# Side chains at a minibinder interface with a bS18 acetyltransferase

The target is [ribosomal protein bS18]-alanine N-acetyltransferase from Lachnospiraceae.

Target sequence: MIIRGMKESDLMPLYALEEKCFCPSDRWSMADIRKAYDLEHFFVLVAEQEKKICGYCIVYAVMDSADIGKIAVAPEARGQGIAGELLEKLWEVCAERGIKDVILEVRASNDAARCLYTKYGFETISLRKDYYKEPLEHGLTMQKKLP

Starting minibinder sequence: NNDEEKKIHNLKVLVEVIKEFVEFVEELLENADEDDDVDELVEKVGEKMFKLIEKYVEKTGEYDEDNMEILLMVYQLLVAVVEQ

Here is the predicted structure of the unmutated complex.
Amino acid sequence: MIIRGMKESDLMPLYALEEKCFCPSDRWSMADIRKAYDLEHFFVLVAEQEKKICGYCIVYAVMDSADIGKIAVAPEARGQGIAGELLEKLWEVCAERGIKDVILEVRASNDAARCLYTKYGFETISLRKDYYKEPLEHGLTMQKKLP
Amino acid sequence: NNDEEKKIHNLKVLVEVIKEFVEFVEELLENADEDDDVDELVEKVGEKMFKLIEKYVEKTGEYDEDNMEILLMVYQLLVAVVEQ
């Protein structure tokens, strides 16, 4: 398994994976994913297994802070620690860029994701009332501080 | 009205882009031999799709979600053809 930066040829496979992983209201559009590829403040990590994309992480970084906008693993590839490997590669990139903290938002009801993030050193720092739509739900802001 | 005219225009651009995509893949396969790496051919298909999406947006001014999903389906079919 390889963790690498996104290539132009990955756009359609990533969009296909986004459709498999998220309901319509939570999906990034193809335009959003393309902007993350094109724009300097974004970077996209891709997990590739046997020439097939099995996971990705879209990150927005400004100054010394990064925000995980998206992280996903293909349903058929779950349970193999791929999300953890994406996060560990993210720590390496953050160290190279001088990033000191990483934040994300997650649905309050998403116990699996919250458990994963806690395992990797994220802590809940605030609640955002009605942050998610369809269904309406509170979001949690979680933060990991980097050395 | 302007909304119907816009949708018709976008569909015409979509058809034009799909025709160009099919022609690209036909030429790609016509020029390929048994020694060519299938993974490299699939990568070229993805790179072409990236360019065609740019062309679509240039001519229409937007990423319309329904037409992009149609392009995704076309992409998936053409990749399946290349992988045969």
């Amino acid at each position: 398994m390889i963790i690498r930066g996104m290539k132009e040829s990955d756009l359609m496979p990533l969009y296909a994976l986004e459709e498999k992983c998220f309901c319509p209201s939570d999906r990034w559009s193809m335009a959003d994913i393309r902007k993350a590829y094109d724009l300097e403040h974004f970077f996209v990590l891709v997990a590739e297994q046997e020439k097939k994309i099995c996971g990705y992480c879209i990150v927005y970084a400004v100054m010394d802070s990064a925000d995980i906008g998206k992280i996903a693993v293909a349903p058929e590839a779950r349970g193999q620690g791929i999300a953890g490997e994406l996060l560990e590669k993210l720590w390496e990139v953050c160290a190279e860029r001088g990033i000191k903290d990483v934040i994300l938002e997650v649905r309050a009801s998403n116990d699996a994701a919250r458990c994963l993030y806690t395992k990797y050193g994220f802590e809940t720092i605030s609640l955002r009332k009605d942050y998610y739509k369809e269904p309406l739900e509170h979001g949690l802001t979680m933060q990991k501080k980097l050395p | 009205n302007n909304d119907e005219e816009k949708k018709i225009h976008n569909l015409k651009v979509l058809v034009e882009v799909i025709k160009e995509f099919v022609e690209f893949v036909e030429e790609l396969l016509e020029n390929a031999d048994e020694d060519d790496d299938v993974d490299e051919l699939v990568e070229k298909v993805g790179e072409k799709m990236f360019k065609l999406i740019e062309k679509y947006v240039e001519k229409t001014g937007e990423y319309d979600e329904d037409n992009m999903e149609i392009l995704l389906m076309v992409y998936q079919l053409l990749v399946a053809v290349v992988e045969q």

All structures and outcomes here are computed predictions, not laboratory measurements.

## Helices 2 and 3 against the target's helices

The first mutant, F50L+L72F+Q76R, is predicted to be severely damaging relative to the parent, the best design so far and initially the starting sequence. In the parent, Phe50 on helix 2 lies against target Glu8, Leu11, Arg34 and Tyr37. On helix 3, Leu72 meets target Met12, Tyr15 and Ala16, while Gln76 grazes that alanine. Reshaping both hydrophobic contacts may spoil the fit, but the mutant cannot be placed reliably on the target.

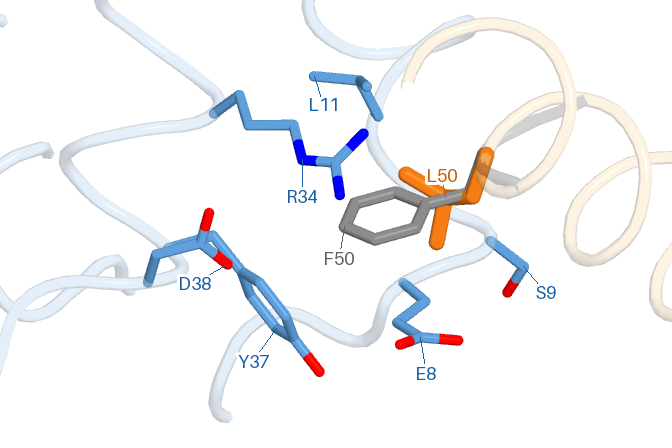
F50L overlaid on the parent's pose near target Glu8, Leu11, Arg34 and Tyr37, with the old side chain gray, the new one orange and target residues blue. Here and below, any dashes link polar atoms that lie close in one sampled model; the discussion ignores those that don't recur across predictions.

M68I+E69K+Y75F, all on helix 3, is also predicted to be very damaging. The parent's Met68 contacts target Met30, and its Tyr75 covers target Met12 and Pro13. Binder Glu69 sits near the like charge of target Glu19, so lysine looks attractive there. The combination yields no dependable pose, however, leaving the individual effects unknown.

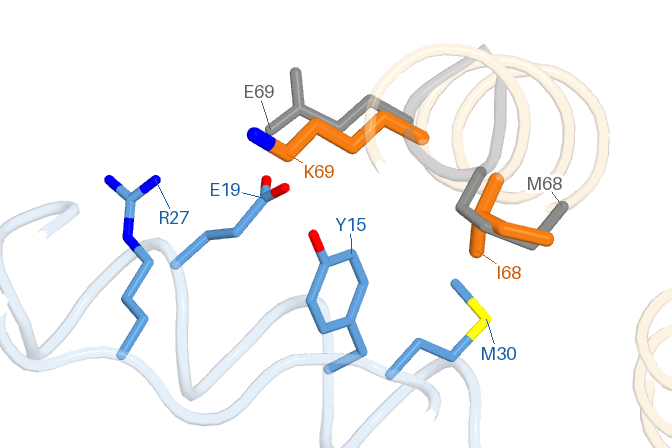
E69K and M68I overlaid on the parent's pose, with target Tyr15, Glu19, Arg27 and Met30.

## Helix 2, its flanking loops and the target's lysines

Heavy damage is predicted for L11I+E43K+G46E. Binder Leu11, on helix 1, has no lasting target contact. On helix 2, Glu43 forms a salt bridge with target Lys7, and Gly46 brushes target Glu8 and Ser9. The mutant's placement is uncertain, but lysine would face a positive charge, and glutamate may crowd the space that glycine leaves open.

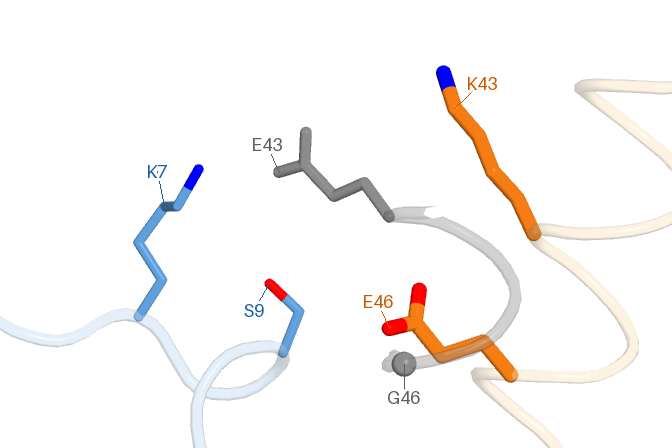
G46E and E43K beside target Lys7 and Ser9.

On its own, E43W is predicted to be damaging. Tryptophan is bulky and neutral, so it cannot keep the salt bridge to target Lys7. With this single replacement the model no longer settles on a pose, which suggests that the charge pair helps position helix 2.

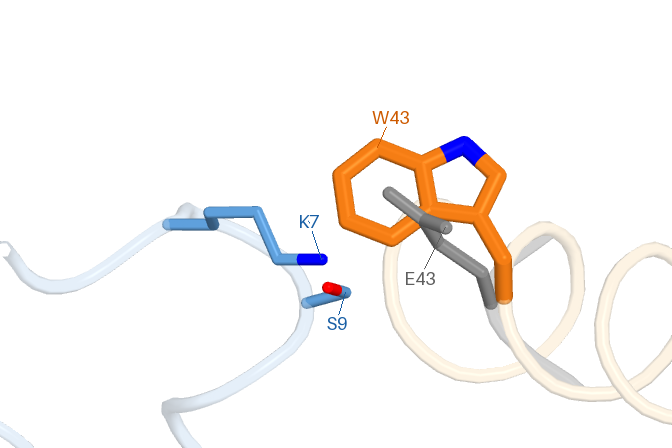
E43W overlaid on the parent's pose near target Lys7 and Ser9.

The prediction for D36T+D39N+L72M is likewise damaging. Binder Asp36 lies in a loop without a steady partner, whereas Asp39 on helix 2 rests against target Lys51. Flexible methionine may fill the patch at target Met12, Tyr15 and Ala16 less neatly than Leu72, though there is no trustworthy pose to confirm this.

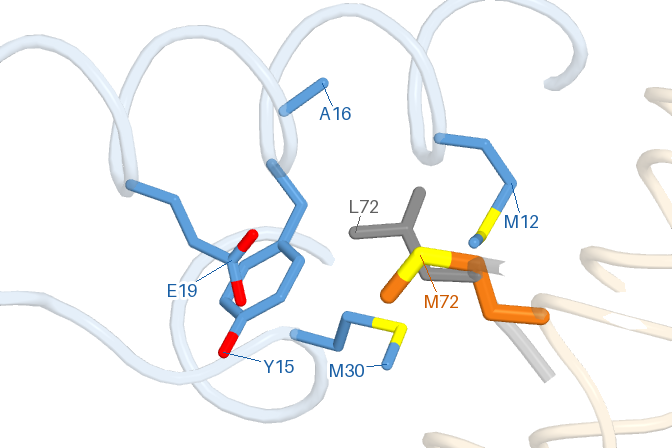
L72M among target Met12, Tyr15, Ala16, Glu19 and Met30.

E43W+Y63L+E65L is predicted to be strongly damaging. It again removes the partner of target Lys7, and also replaces loop residue Tyr63, which touches target Ala31. Glu65 on helix 3 makes no persistent contact. The mutant has no clear placement, but it fares worse than E43W alone, so one or both added replacements probably carry a cost.

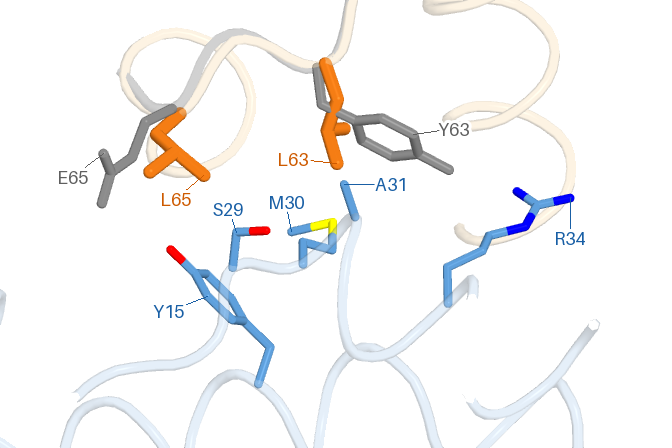
Y63L and E65L overlaid on the parent's pose near target Tyr15, Met30, Ala31 and Arg34.

D39F+I53V+E54D, all on helix 2, is predicted to be highly advantageous and becomes the parent. Phe39 keeps the contact with target Lys51, perhaps laying its ring along the lysine's hydrocarbon stem. Where Ile53 presses on target Met30, the smaller Val53 only skims target Leu11, Met12 and Met30. Asp54 preserves the salt bridge to target Arg34 with a shorter reach.

Elsewhere, binder Met68 gains contact with target Tyr15, and the binder's own Lys51 loses its salt bridge to target Glu8. Shorter side chains may let the helices settle differently, but no single replacement can take the credit.

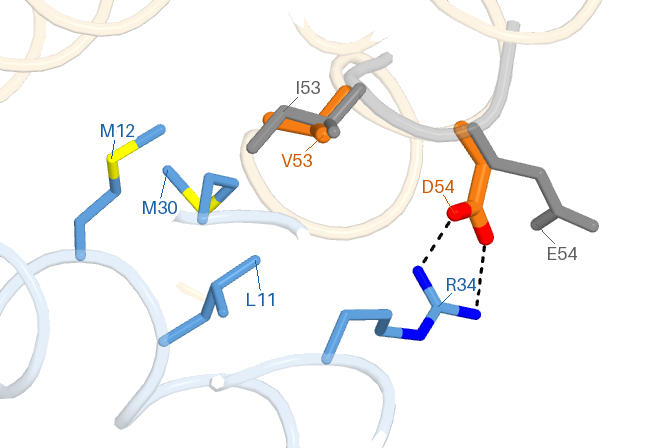
I53V and E54D with target Leu11, Met12, Met30 and Arg34.

In this new parent, E43F is predicted to be severely damaging. Like tryptophan, phenylalanine offers target Lys7 no negative charge, and the binder's position becomes uncertain. An aromatic ring is accepted beside target Lys51, yet apparently cannot stand in for the salt bridge at target Lys7.

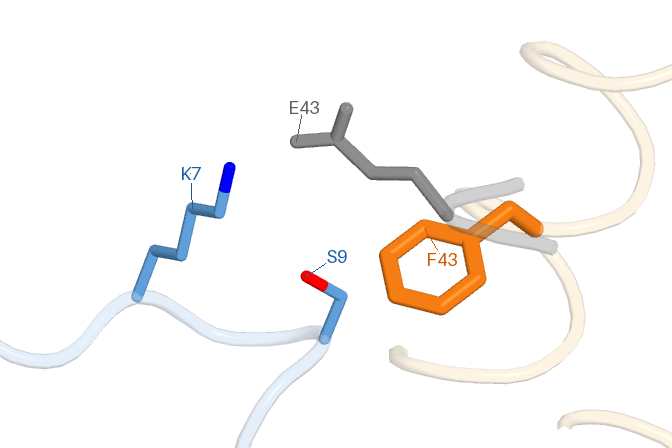
E43F overlaid on the parent's pose beside target Lys7 and Ser9.

## The surface around target Ser9, Met12 and Arg34

The model predicts E43P+E47L+L71R to be very damaging. Proline removes the bridge to target Lys7 and may distort helix 2. Leucine replaces Glu47, which leans on target Ser9, and arginine brings a charge to helix 3 where Leu71 lightly touches target Met12. Without a credible pose, these remain possible causes only.

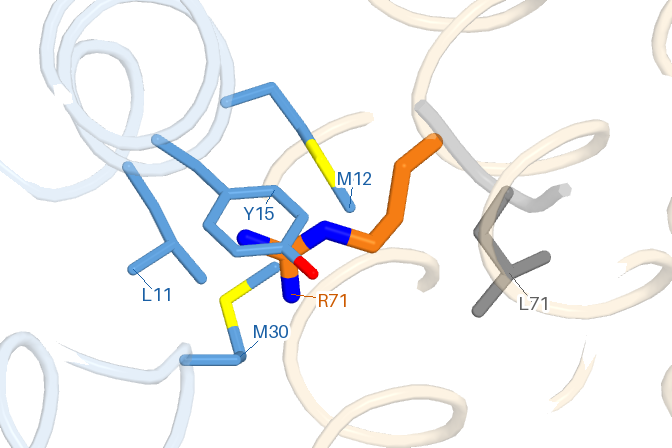
L71R overlaid on the parent's pose near target Leu11, Met12, Tyr15 and Met30.

For E47S+F50Q+Y63M, the predicted effect is again strongly damaging. Besides shortening the side chain next to target Ser9, it removes two aromatic rings: Phe50, against target Glu8, Leu11, Arg34 and Tyr37, and Tyr63, which in this parent spans target Met30, Ala31 and Arg34. The flexible substitutes probably cover this surface poorly, although their contacts cannot be assigned.

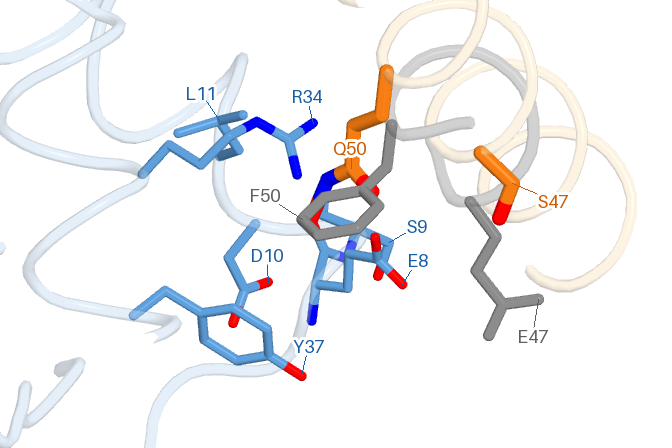
F50Q and E47S with target Glu8, Ser9, Leu11, Arg34 and Tyr37.

E43F+D54L+L72H is predicted to be highly damaging too. It removes the acidic partners of target Lys7 and Arg34 and puts polar histidine at the largely hydrophobic patch of target Met12, Tyr15 and Ala16. No reliable pose emerges. Since E43F alone is already very costly, this mutant says little about the other two positions.

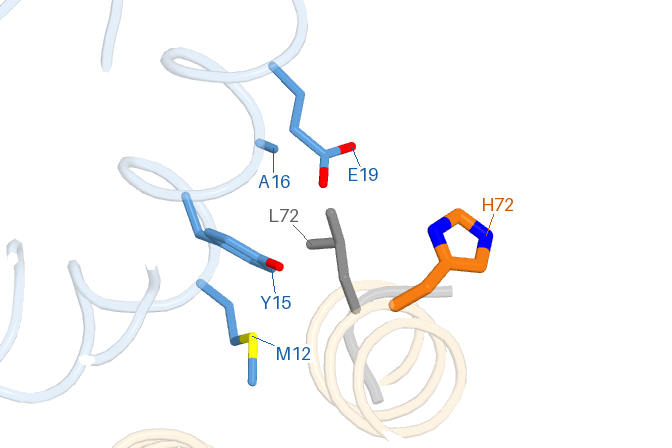
L72H overlaid on the parent's pose near target Met12, Tyr15, Ala16 and Glu19.

E47Q is predicted to be tolerated, with essentially no change, so the parent keeps Glu47. Glutamine makes a lighter contact with target Ser9 than glutamate does. The two are similar in size, so the result suggests that this position does not require a negative charge.

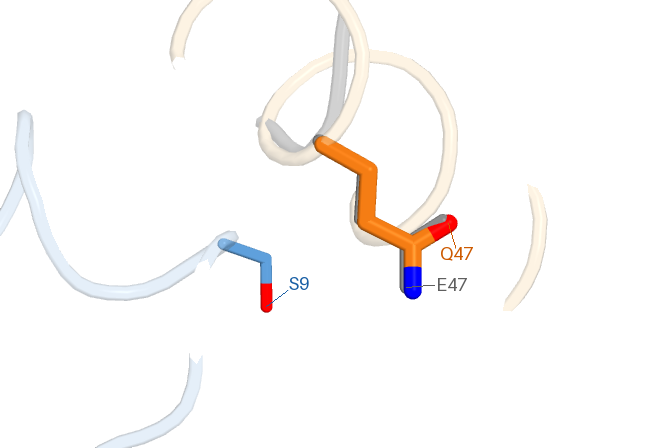
E47Q next to target Ser9.

Taken alone, F50L is predicted to be damaging. Leucine still meets target Glu8 and Leu11 and adds Met12, but no longer reaches target Arg34 or Tyr37. Other packing is lost as well: binder Tyr63 with target Arg34, binder Met68 with target Tyr15, and binder Leu72 with target Met12.

A new salt bridge from binder Asp37 to target Lys51 does not compensate, nor do a hydrogen bond and packing from binder Glu43 to target Ser9. The broad ring seems to support the fit well beyond its immediate neighbors.

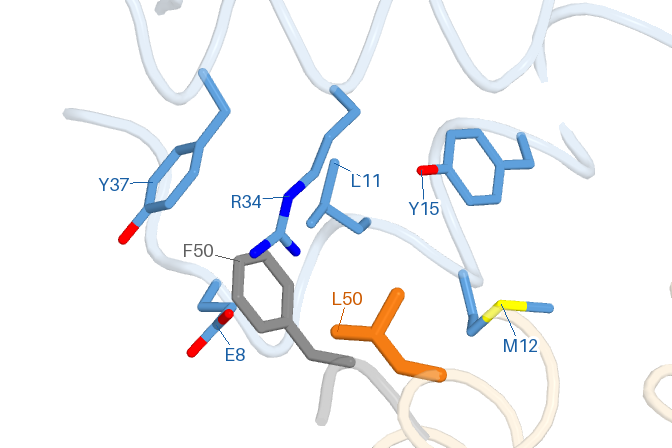
F50L among target Glu8, Leu11, Met12, Tyr15, Arg34 and Tyr37.

## The loop before helix 2

D35G is predicted to be advantageous and is carried forward in the parent. Neither aspartate nor glycine at this loop position touches the target consistently, so contacts do not explain the gain. Glycine permits a wider range of backbone angles and might ease the turn into helix 2.

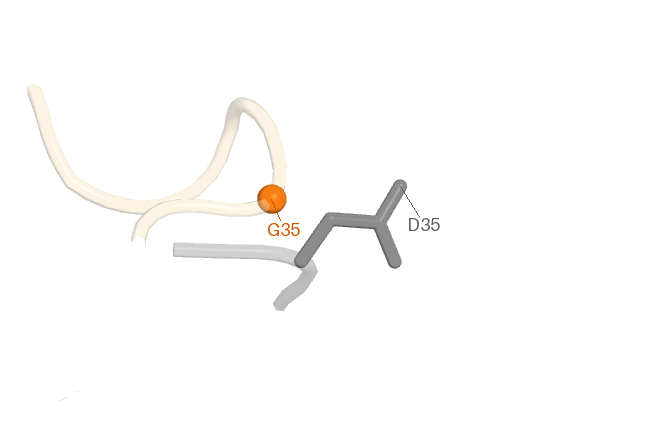
D35G in the binder loop, with no target residue close enough to be drawn.

## Helix 3 beside target Tyr15 and Glu19

The model finds E69D tolerated, about level with the parent, and it is not retained. In the current parent, Glu69 lies against target Tyr15 and hydrogen bonds to it, while sitting near the negative charge of target Glu19. Aspartate keeps the hydrogen bond but gives up both the packing and the close approach of like charges. These effects may cancel.

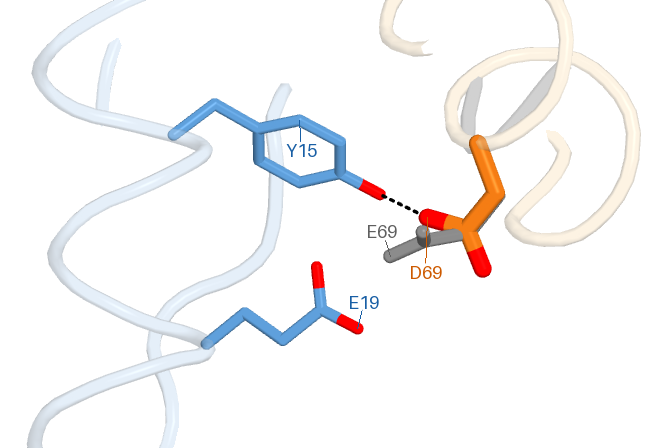
E69D with target Tyr15 and Glu19.

L11I+E69R+L72M is predicted to be severely damaging. Binder position 11 still has no steady target contact. Arg69 forms a salt bridge with target Glu19, but loses the interactions with target Tyr15 and approaches the positive target Arg27. Met72 keeps leucine's contacts and extends to target Glu19. Meanwhile, binder Val53 gains packing against target Met30, and binder Tyr63 loses it at target Arg34. The blame cannot be divided, but a new salt bridge evidently does not guarantee a better prediction.

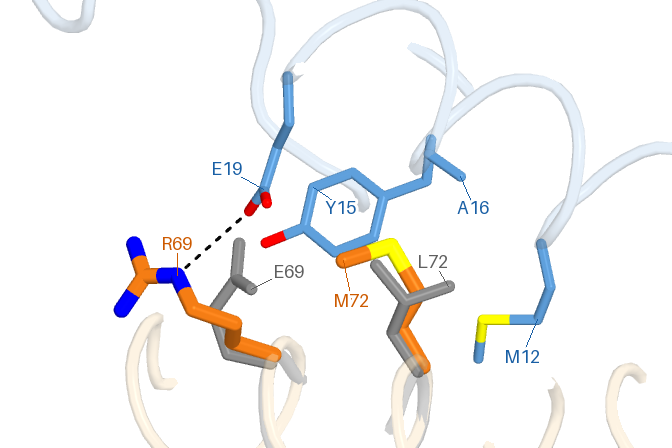
L72M and E69R near target Met12, Tyr15, Ala16 and Glu19.

## The whole interface

The best design of the series carries D35G+D39F+I53V+E54D, a combination predicted to be highly advantageous over the start.

Final sequence: NNDEEKKIHNLKVLVEVIKEFVEFVEELLENADEGDDVFELVEKVGEKMFKLVDKYVEKTGEYDEDNMEILLMVYQLLVAVVEQ

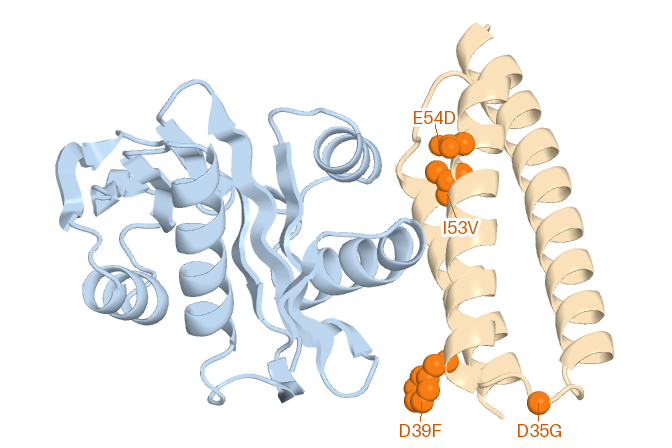
The final complex, with the target pale blue, the binder pale orange and side chains that differ from the start as orange spheres.

The predictions favor a hydrophobic center flanked by salt bridges. Binder position 50 prefers phenylalanine to leucine, apparently because the ring reaches from target Glu8 and Leu11 to Arg34 and Tyr37. In the best design, binder Met49, Met68, Leu72 and Tyr75 cover the surface around target Met12 and Tyr15, while binder Tyr63 lies over target Met30, Ala31 and Arg34. None of these five is tested by a single replacement.

At the edges, the favored binder has acidic side chains at 43 and 54, facing target Lys7 and Arg34. Phe39, Val53 and Asp54 are favored as a set, and the loop's Gly35 in its own right. Binder positions 47 and 69 accept the conservative replacements E47Q and E69D.

The predictions argue against giving up the charge of binder Glu43 or shrinking Phe50. They also suggest caution over replacing binder Tyr63 or Leu72, or putting a positive charge at 69, although that evidence comes only from mutants with several replacements.